Student: What is the target, and where does the binder sit?

Tutor: It is an Lrp/AsnC family transcriptional regulator from Actinomycetes. The site is a helix and the neighboring strand edge, which pairs with a strand of a 68-residue minibinder. All structures and outcomes here are computed, with nothing measured in a lab.

Student: The target sequence is: MDDIDRRILHELSRNARASLERLAEISGLAASSVKRRMARLEESGVIRGYAVQLDRRRLGLGLQALIGVFAAAGTTREALTALLEDQEEIVRAWTTAGSADALALIHARDSDHLEQIILRLQRTPGVVHTRTQILLSELVSRGG

The starting binder is: MSLREQAHEFLKQERYFAAIDANNELLRQRSPDPRNLIGAFFLRKRPDGGKTIKFYNWRGQQVFEFQV

Co-folded model of the target and the binder:
Amino acid sequence: MDDIDRRILHELSRNARASLERLAEISGLAASSVKRRMARLEESGVIRGYAVQLDRRRLGLGLQALIGVFAAAGTTREALTALLEDQEEIVRAWTTAGSADALALIHARDSDHLEQIILRLQRTPGVVHTRTQILLSELVSRGG
Amino acid sequence: MSLREQAHEFLKQERYFAAIDANNELLRQRSPDPRNLIGAFFLRKRPDGGKTIKFYNWRGQQVFEFQV
């Protein structure tokens, strides 16, 4: 990955809908050369894909929570991942170095919806405990 | 029925946020500081099929515990 690739990626991170002409302008390349570079960045996985950024509160998903999931001894990472992937309300999830086996960021409509999510997790074989922490105001949000 | 008893009944029904509301009413009677209100809870499945629920305020202190 060279400096030209970095310029293209920088512009796309600010505006993923940047035209090929704009990208050619900022890189100093012909449009066809930019197109080939983008294909390579996508094929190599440097560009993982393109997605809209949504304000989920405007979509009626105004309740945010972090749920710590504590799994039974011997639960594999693959099993934990599959269980979390089944929950469409989970925006992101991580394994942690702390006491919980996974930490999941959830966006729900309201407390009734959040209860439904917690109940599904608690009913899942292999989930021993959950810890729910309600998130209030988002103070900082940065892409990337 | 007292607020504590109402919270317990809500937890038997898996109505966690109704229980939180009842418990927060108890906490407001003791202090107007919103940091004393419930901001987190822990749900543990017991081997006997029941649940232990622990409630924590925004300061991280355990303020209630229920067995259901």
């Amino acid at each position: 990955m060279d400096d030209i690739d970095r310029r293209i990626l920088h512009e796309l991170s600010r505006n993923a809908r940047a035209s090929l002409e704009r990208l050619a302008e900022i890189s100093g390349l012909a449009a066809s050369s930019v197109k080939r570079r983008m294909a390579r960045l996508e094929e190599s996985g440097v560009i993982r894909g393109y997605a809209v950024q949504l304000d989920r509160r405007r979509l009626g998903l105004g309740l945010q929570a972090l749920i710590g999931v504590f799994a039974a001894a011997g639960t594999t990472r693959e099993a934990l991942t599959a269980l979390l992937e089944d929950q469409e309300e989970i925006v992101r999830a991580w394994t942690t170095a702390g006491s919980a086996d996974a930490l999941a960021l959830i966006h729900a409509r309201d407390s009734d919806h959040l209860e439904q999510i917690i109940l599904r997790l608690q009913r899942t074989p292999g989930v021993v405990h959950t810890r729910t922490q309600i998130l209030l105001s988002e103070l900082v949000s940065r892409g990337g | 029925m007292s607020l504590r008893e109402q919270a317990h009944e809500f937890l038997k029904q898996e109505r966690y946020f109704a229980a939180i509301d009842a418990n927060n009413e108890l906490l407001r009677q003791r202090s107007p500081d919103p940091r004393n209100l419930i901001g987190a809870f822990f749900l543990r499945k017991r081997p006997d099929g029941g649940k232990t629920i622990k409630f924590y305020n925004w300061r991280g202190q355990q303020v209630f515990e229920f067995q259901v």

Each round mutates the template, the best design so far. What does F17S do?

Tutor: It gives a poorer predicted binder. The binder's Phe17, in its second helix, rests against the target's Ser111, Leu114, Glu115 and Ile134. Serine is probably too small and polar to cover that patch, and the variant cannot be placed reliably.

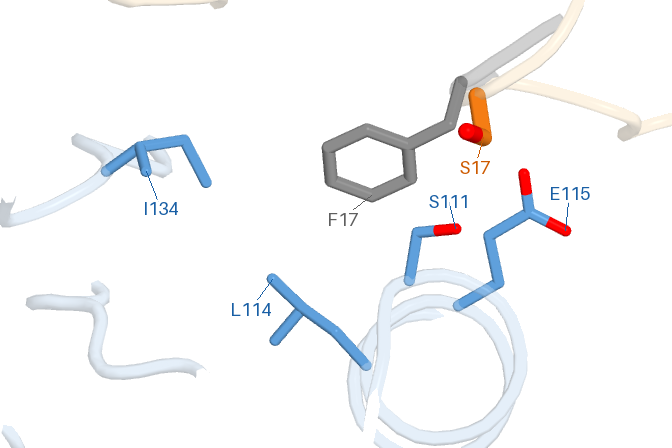
F17S laid onto the template's pose near target Ser111, Leu114, Glu115 and Ile134, with the old side chain gray, the new one orange and target residues blue. Each close-up shows one of several predicted models, with close polar atoms joined by dashes; the text counts only contacts that most of the models share.

Student: And A40Y, in the pairing strand?

Tutor: The calculation disfavors it. The binder's Ala40 touches target Gln133, where a large ring may not fit, though the variant's placement is too uncertain to show that.

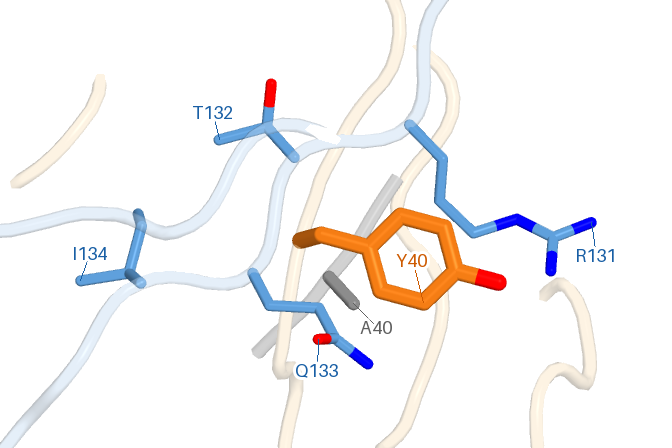
A40Y beside target Arg131, Thr132, Gln133 and Ile134.

Student: What about L43V, further along that strand?

Tutor: The modelled interaction gets far stronger, and this becomes the template. Like leucine, valine touches target Gln122 and forms a backbone hydrogen bond with Thr130. The binder's Tyr16 and Lys51 now also hydrogen-bond to Gln122. Compact, beta-branched valine suits strands and may let its neighbors settle closer.

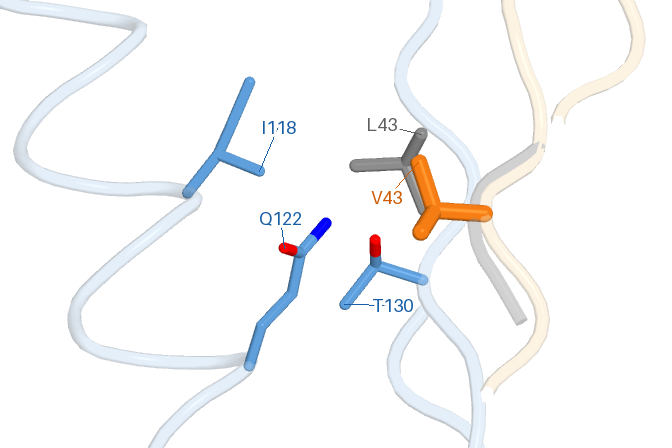
L43V with target Ile118, Gln122 and Thr130.

Student: How does F17K fare?

Tutor: It is strongly disfavored by the calculation. In this template Phe17 also reaches target Ile118, while the lysine variant has no dependable binding arrangement. A charge is probably costly among those hydrophobic side chains, even with target Glu115 nearby.

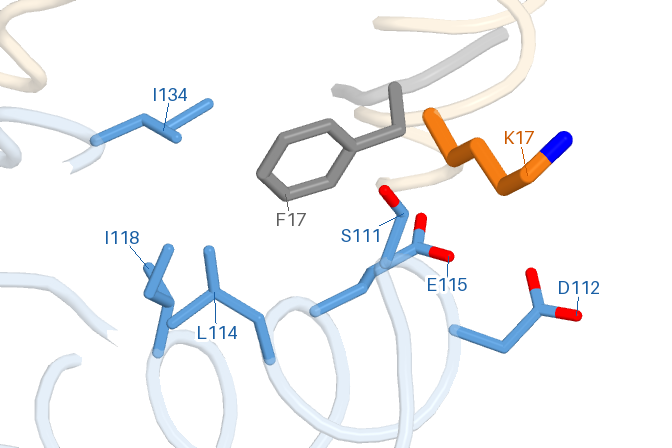
F17K among target Leu114, Glu115, Ile118 and Ile134.

Student: What happens with F41Y?

Tutor: That is a far poorer predicted binder. Phe41, in the binder's pairing strand, lies against target Ile118 and Thr132 and bonds to the latter's backbone. With tyrosine the docking becomes uncertain, perhaps because the hydroxyl finds neither room nor a partner.

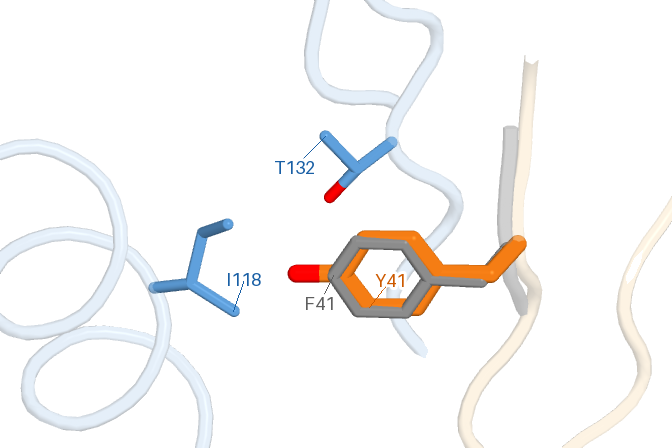
F41Y next to target Ile118 and Thr132.

Student: And E14G, in a binder loop?

Tutor: The modelled interaction gets weaker. Glu14 touches target Leu119 and forms a salt bridge with Arg123, whereas glycine only grazes Glu115 and Leu119. The binder's Tyr16 gains contact with target Ile118, apparently too little compensation for the lost bridge.

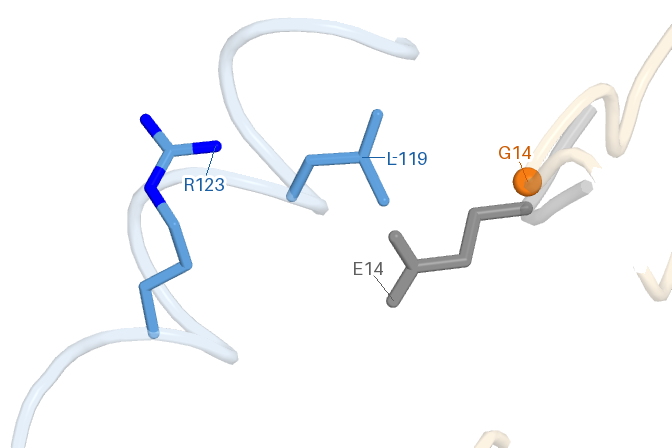
E14G with target Leu119 and Arg123.

Student: What does the round with Y16K show?

Tutor: The calculation heavily disfavors it. Tyr16, in the binder's second helix, lies against target Leu119 and Gln122, hydrogen-bonds to Gln122 and has a backbone hydrogen bond to Glu115. Lysine yields no trustworthy placement, possibly because a flexible, charged chain cannot replace the ring's flat surface.

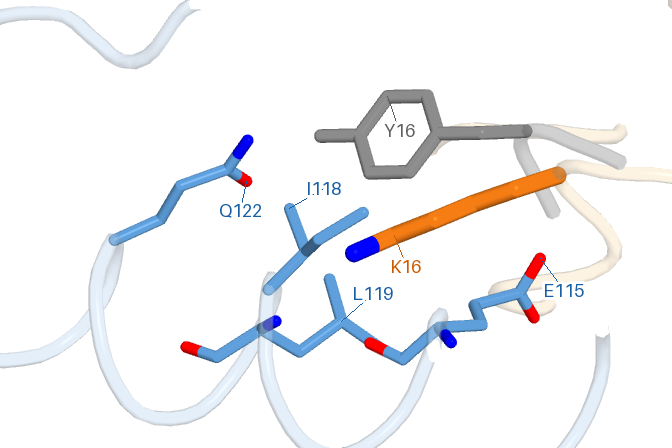
Y16K laid onto the template's pose near target Glu115, Ile118, Leu119 and Gln122.

Student: And Y16L at the same position?

Tutor: It makes a much poorer predicted binder. Leucine touches target Glu115 and keeps that backbone bond, but loses Leu119 and Gln122. The binder's Phe17 also leaves target Ile134, and its Lys51 stops bonding to Gln122. Hydrophobicity alone seems insufficient here.

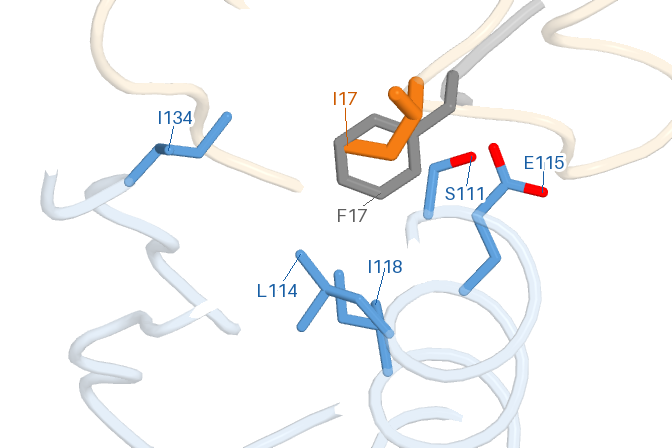
F17I among target Ser111, Leu114, Glu115, Ile118 and Ile134.

Student: How do F17I and Y16L each compare with the template?

Tutor: Both are far poorer predicted binders, so neither is carried forward. F17I, which comes just before Y16L, removes the ring spanning target Leu114, Ile118 and Ile134 and leaves the binder without a reliable position. Branched isoleucine probably has the wrong shape for that patch.

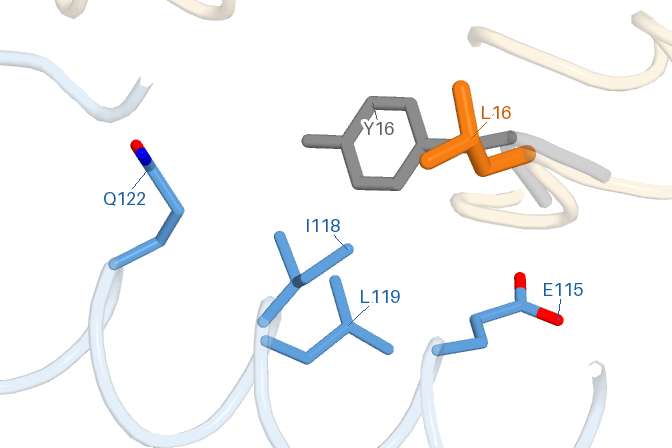
Y16L beside target Glu115, Ile118, Leu119 and Gln122.

Student: What about F42D, back in the pairing strand?

Tutor: It is favored by the calculation and joins the template. Phe42 touches target Phe70, His129 and Arg131. Aspartate gives up Phe70 but keeps the others and forms a salt bridge with Arg131, so matching the charge seems worth more than a ring here. The binder's Lys45 also gains contact with target Gln122.

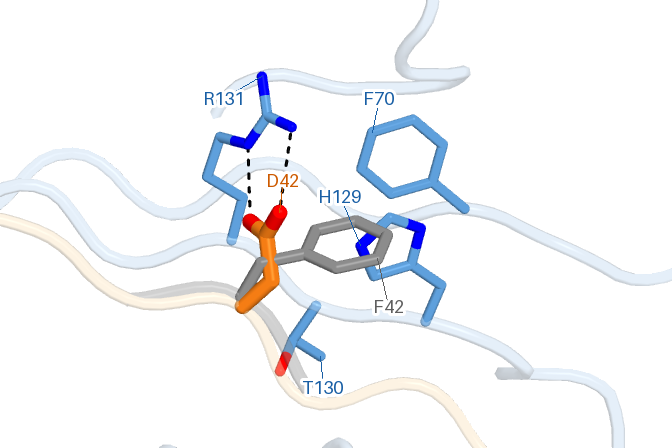
F42D with target Phe70, His129, Thr130 and Arg131.

Student: How does V43H do?

Tutor: The modelled interaction gets much weaker. Histidine keeps valine's contacts and adds a backbone hydrogen bond to target Gln122, but the binder's Tyr16 loses its hold on that residue. As with leucine, the larger side chain may crowd this spot.

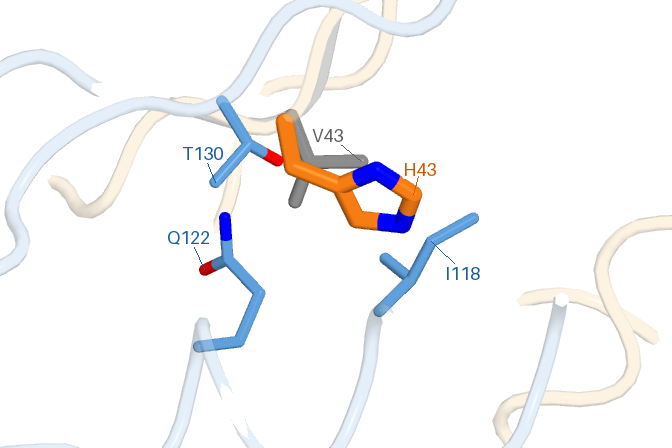
V43H near target Ile118, Gln122 and Thr130.

Student: And the mutation E14W?

Tutor: The result is a poorer predicted binder. Tryptophan touches target Glu115 and Leu119 but cannot form the Arg123 salt bridge. Although the binder's strand gains hydrogen bonds, its Tyr16 loses target Leu119 and Gln122. Together with glycine, this suggests that the negative charge matters.

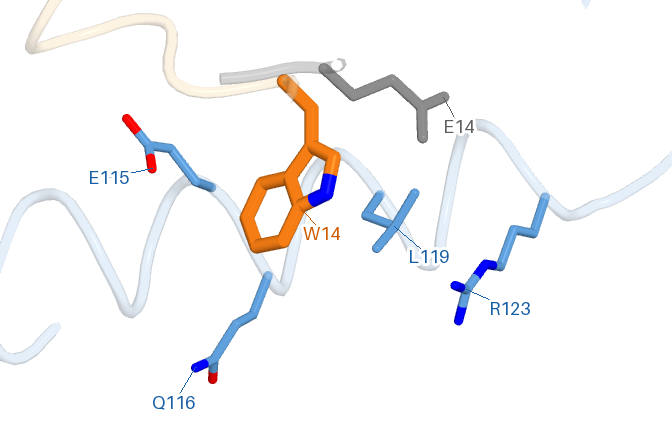
E14W with target Glu115, Gln116, Leu119 and Arg123.

Student: What does F41Q do?

Tutor: The calculation disfavors it by a wide margin. Glutamine retains the backbone bond to target Thr132 but loses the ring's packing against Ile118 and Thr132, while the binder's Tyr16 shifts from Gln122 to Ile118. Strand pairing alone appears insufficient at this position.

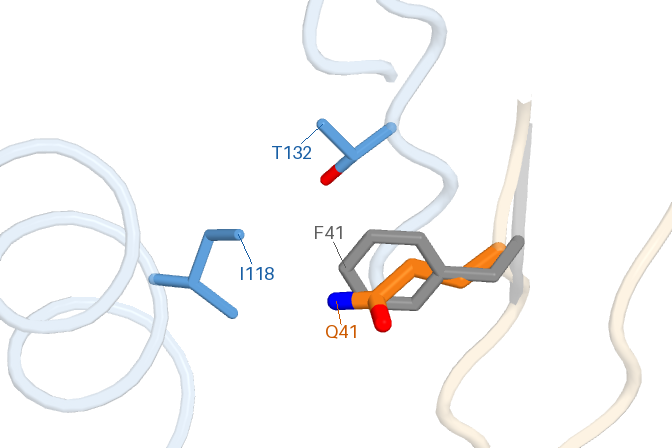
F41Q beside target Ile118 and Thr132.

Student: What about F17Y?

Tutor: The modelled interaction gets far weaker. Tyrosine keeps most of phenylalanine's contacts and reaches target Leu63. However, the binder's Glu14 and Tyr16 both lose target Leu119, and Tyr16 loses its hydrogen bond to Gln122. Accommodating the hydroxyl may shift the binder's helix.

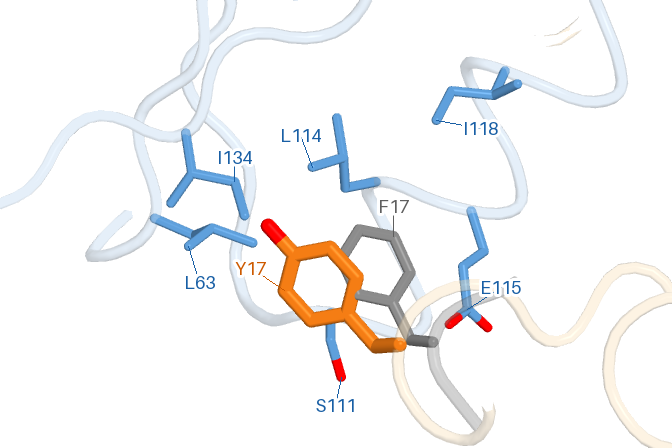
F17Y among target Leu63, Ser111, Leu114, Glu115 and Ile134.

Student: And R44I, in the pairing strand?

Tutor: This is a better predicted binder and becomes the template. Isoleucine touches target His129, as arginine does. The binder's Asp42 now hydrogen-bonds to His129, its Val43 gains a backbone bond to target Gln122, and its Lys45 touches target Val127. Beta branching may steady the strand. The binder's Tyr16 loses Gln122 here too, so that loss alone cannot explain the earlier setbacks.

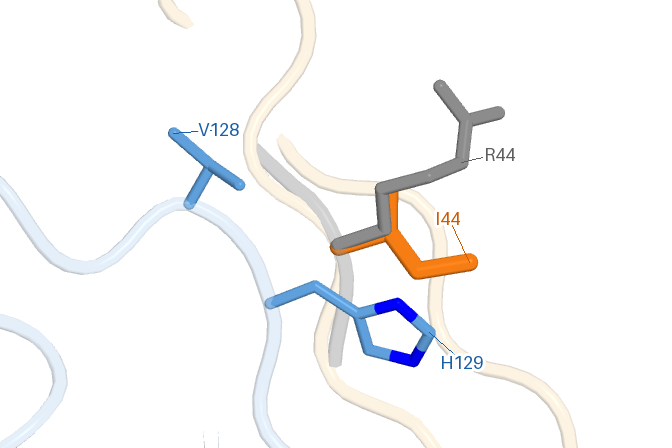
R44I next to target Val128 and His129.

Student: How does F17Y fare on this template?

Tutor: It is disfavored by the calculation again, though less sharply. Tyrosine touches the same target residues as phenylalanine but loses the backbone hydrogen bond to Glu115. The contacts explain little beyond that.

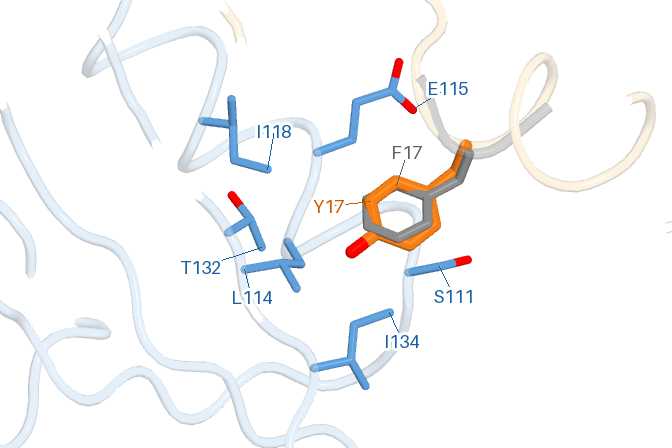
F17Y with target Ser111, Leu114, Glu115 and Ile134.

Student: Which design is best overall?

Tutor: The one carrying L43V, F42D and R44I, a far better predicted binder than the start. Its sequence is: MSLREQAHEFLKQERYFAAIDANNELLRQRSPDPRNLIGAFDVIKRPDGGKTIKFYNWRGQQVFEFQV

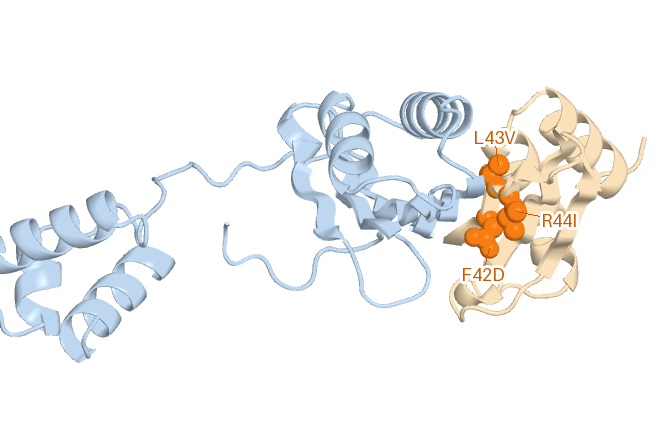
The whole final complex, with the target pale blue, the binder pale orange and side chains that differ from the start as orange spheres.

Student: So what does this target want from a binder?

Tutor: The predictions favor a strand whose positions 39, 41, 43 and 45 pair with the backbone of target Ile134, Thr132, Thr130 and Val128. Along it, they prefer small Ala40, Phe41 against target Ile118, acidic Asp42 facing target Arg131, and beta-branched Val43 and Ile44.

Against the target's helix, they favor the binder's Phe17 on the patch around target Leu114 and Ile134, aromatic Tyr16 beside it, and Glu14 paired with target Arg123. They argue against bulk at binder positions 40 and 43, removing the charge at 14, trading the rings at 16, 17 or 41 for nonaromatic side chains, and adding even a hydroxyl to Phe17 or Phe41.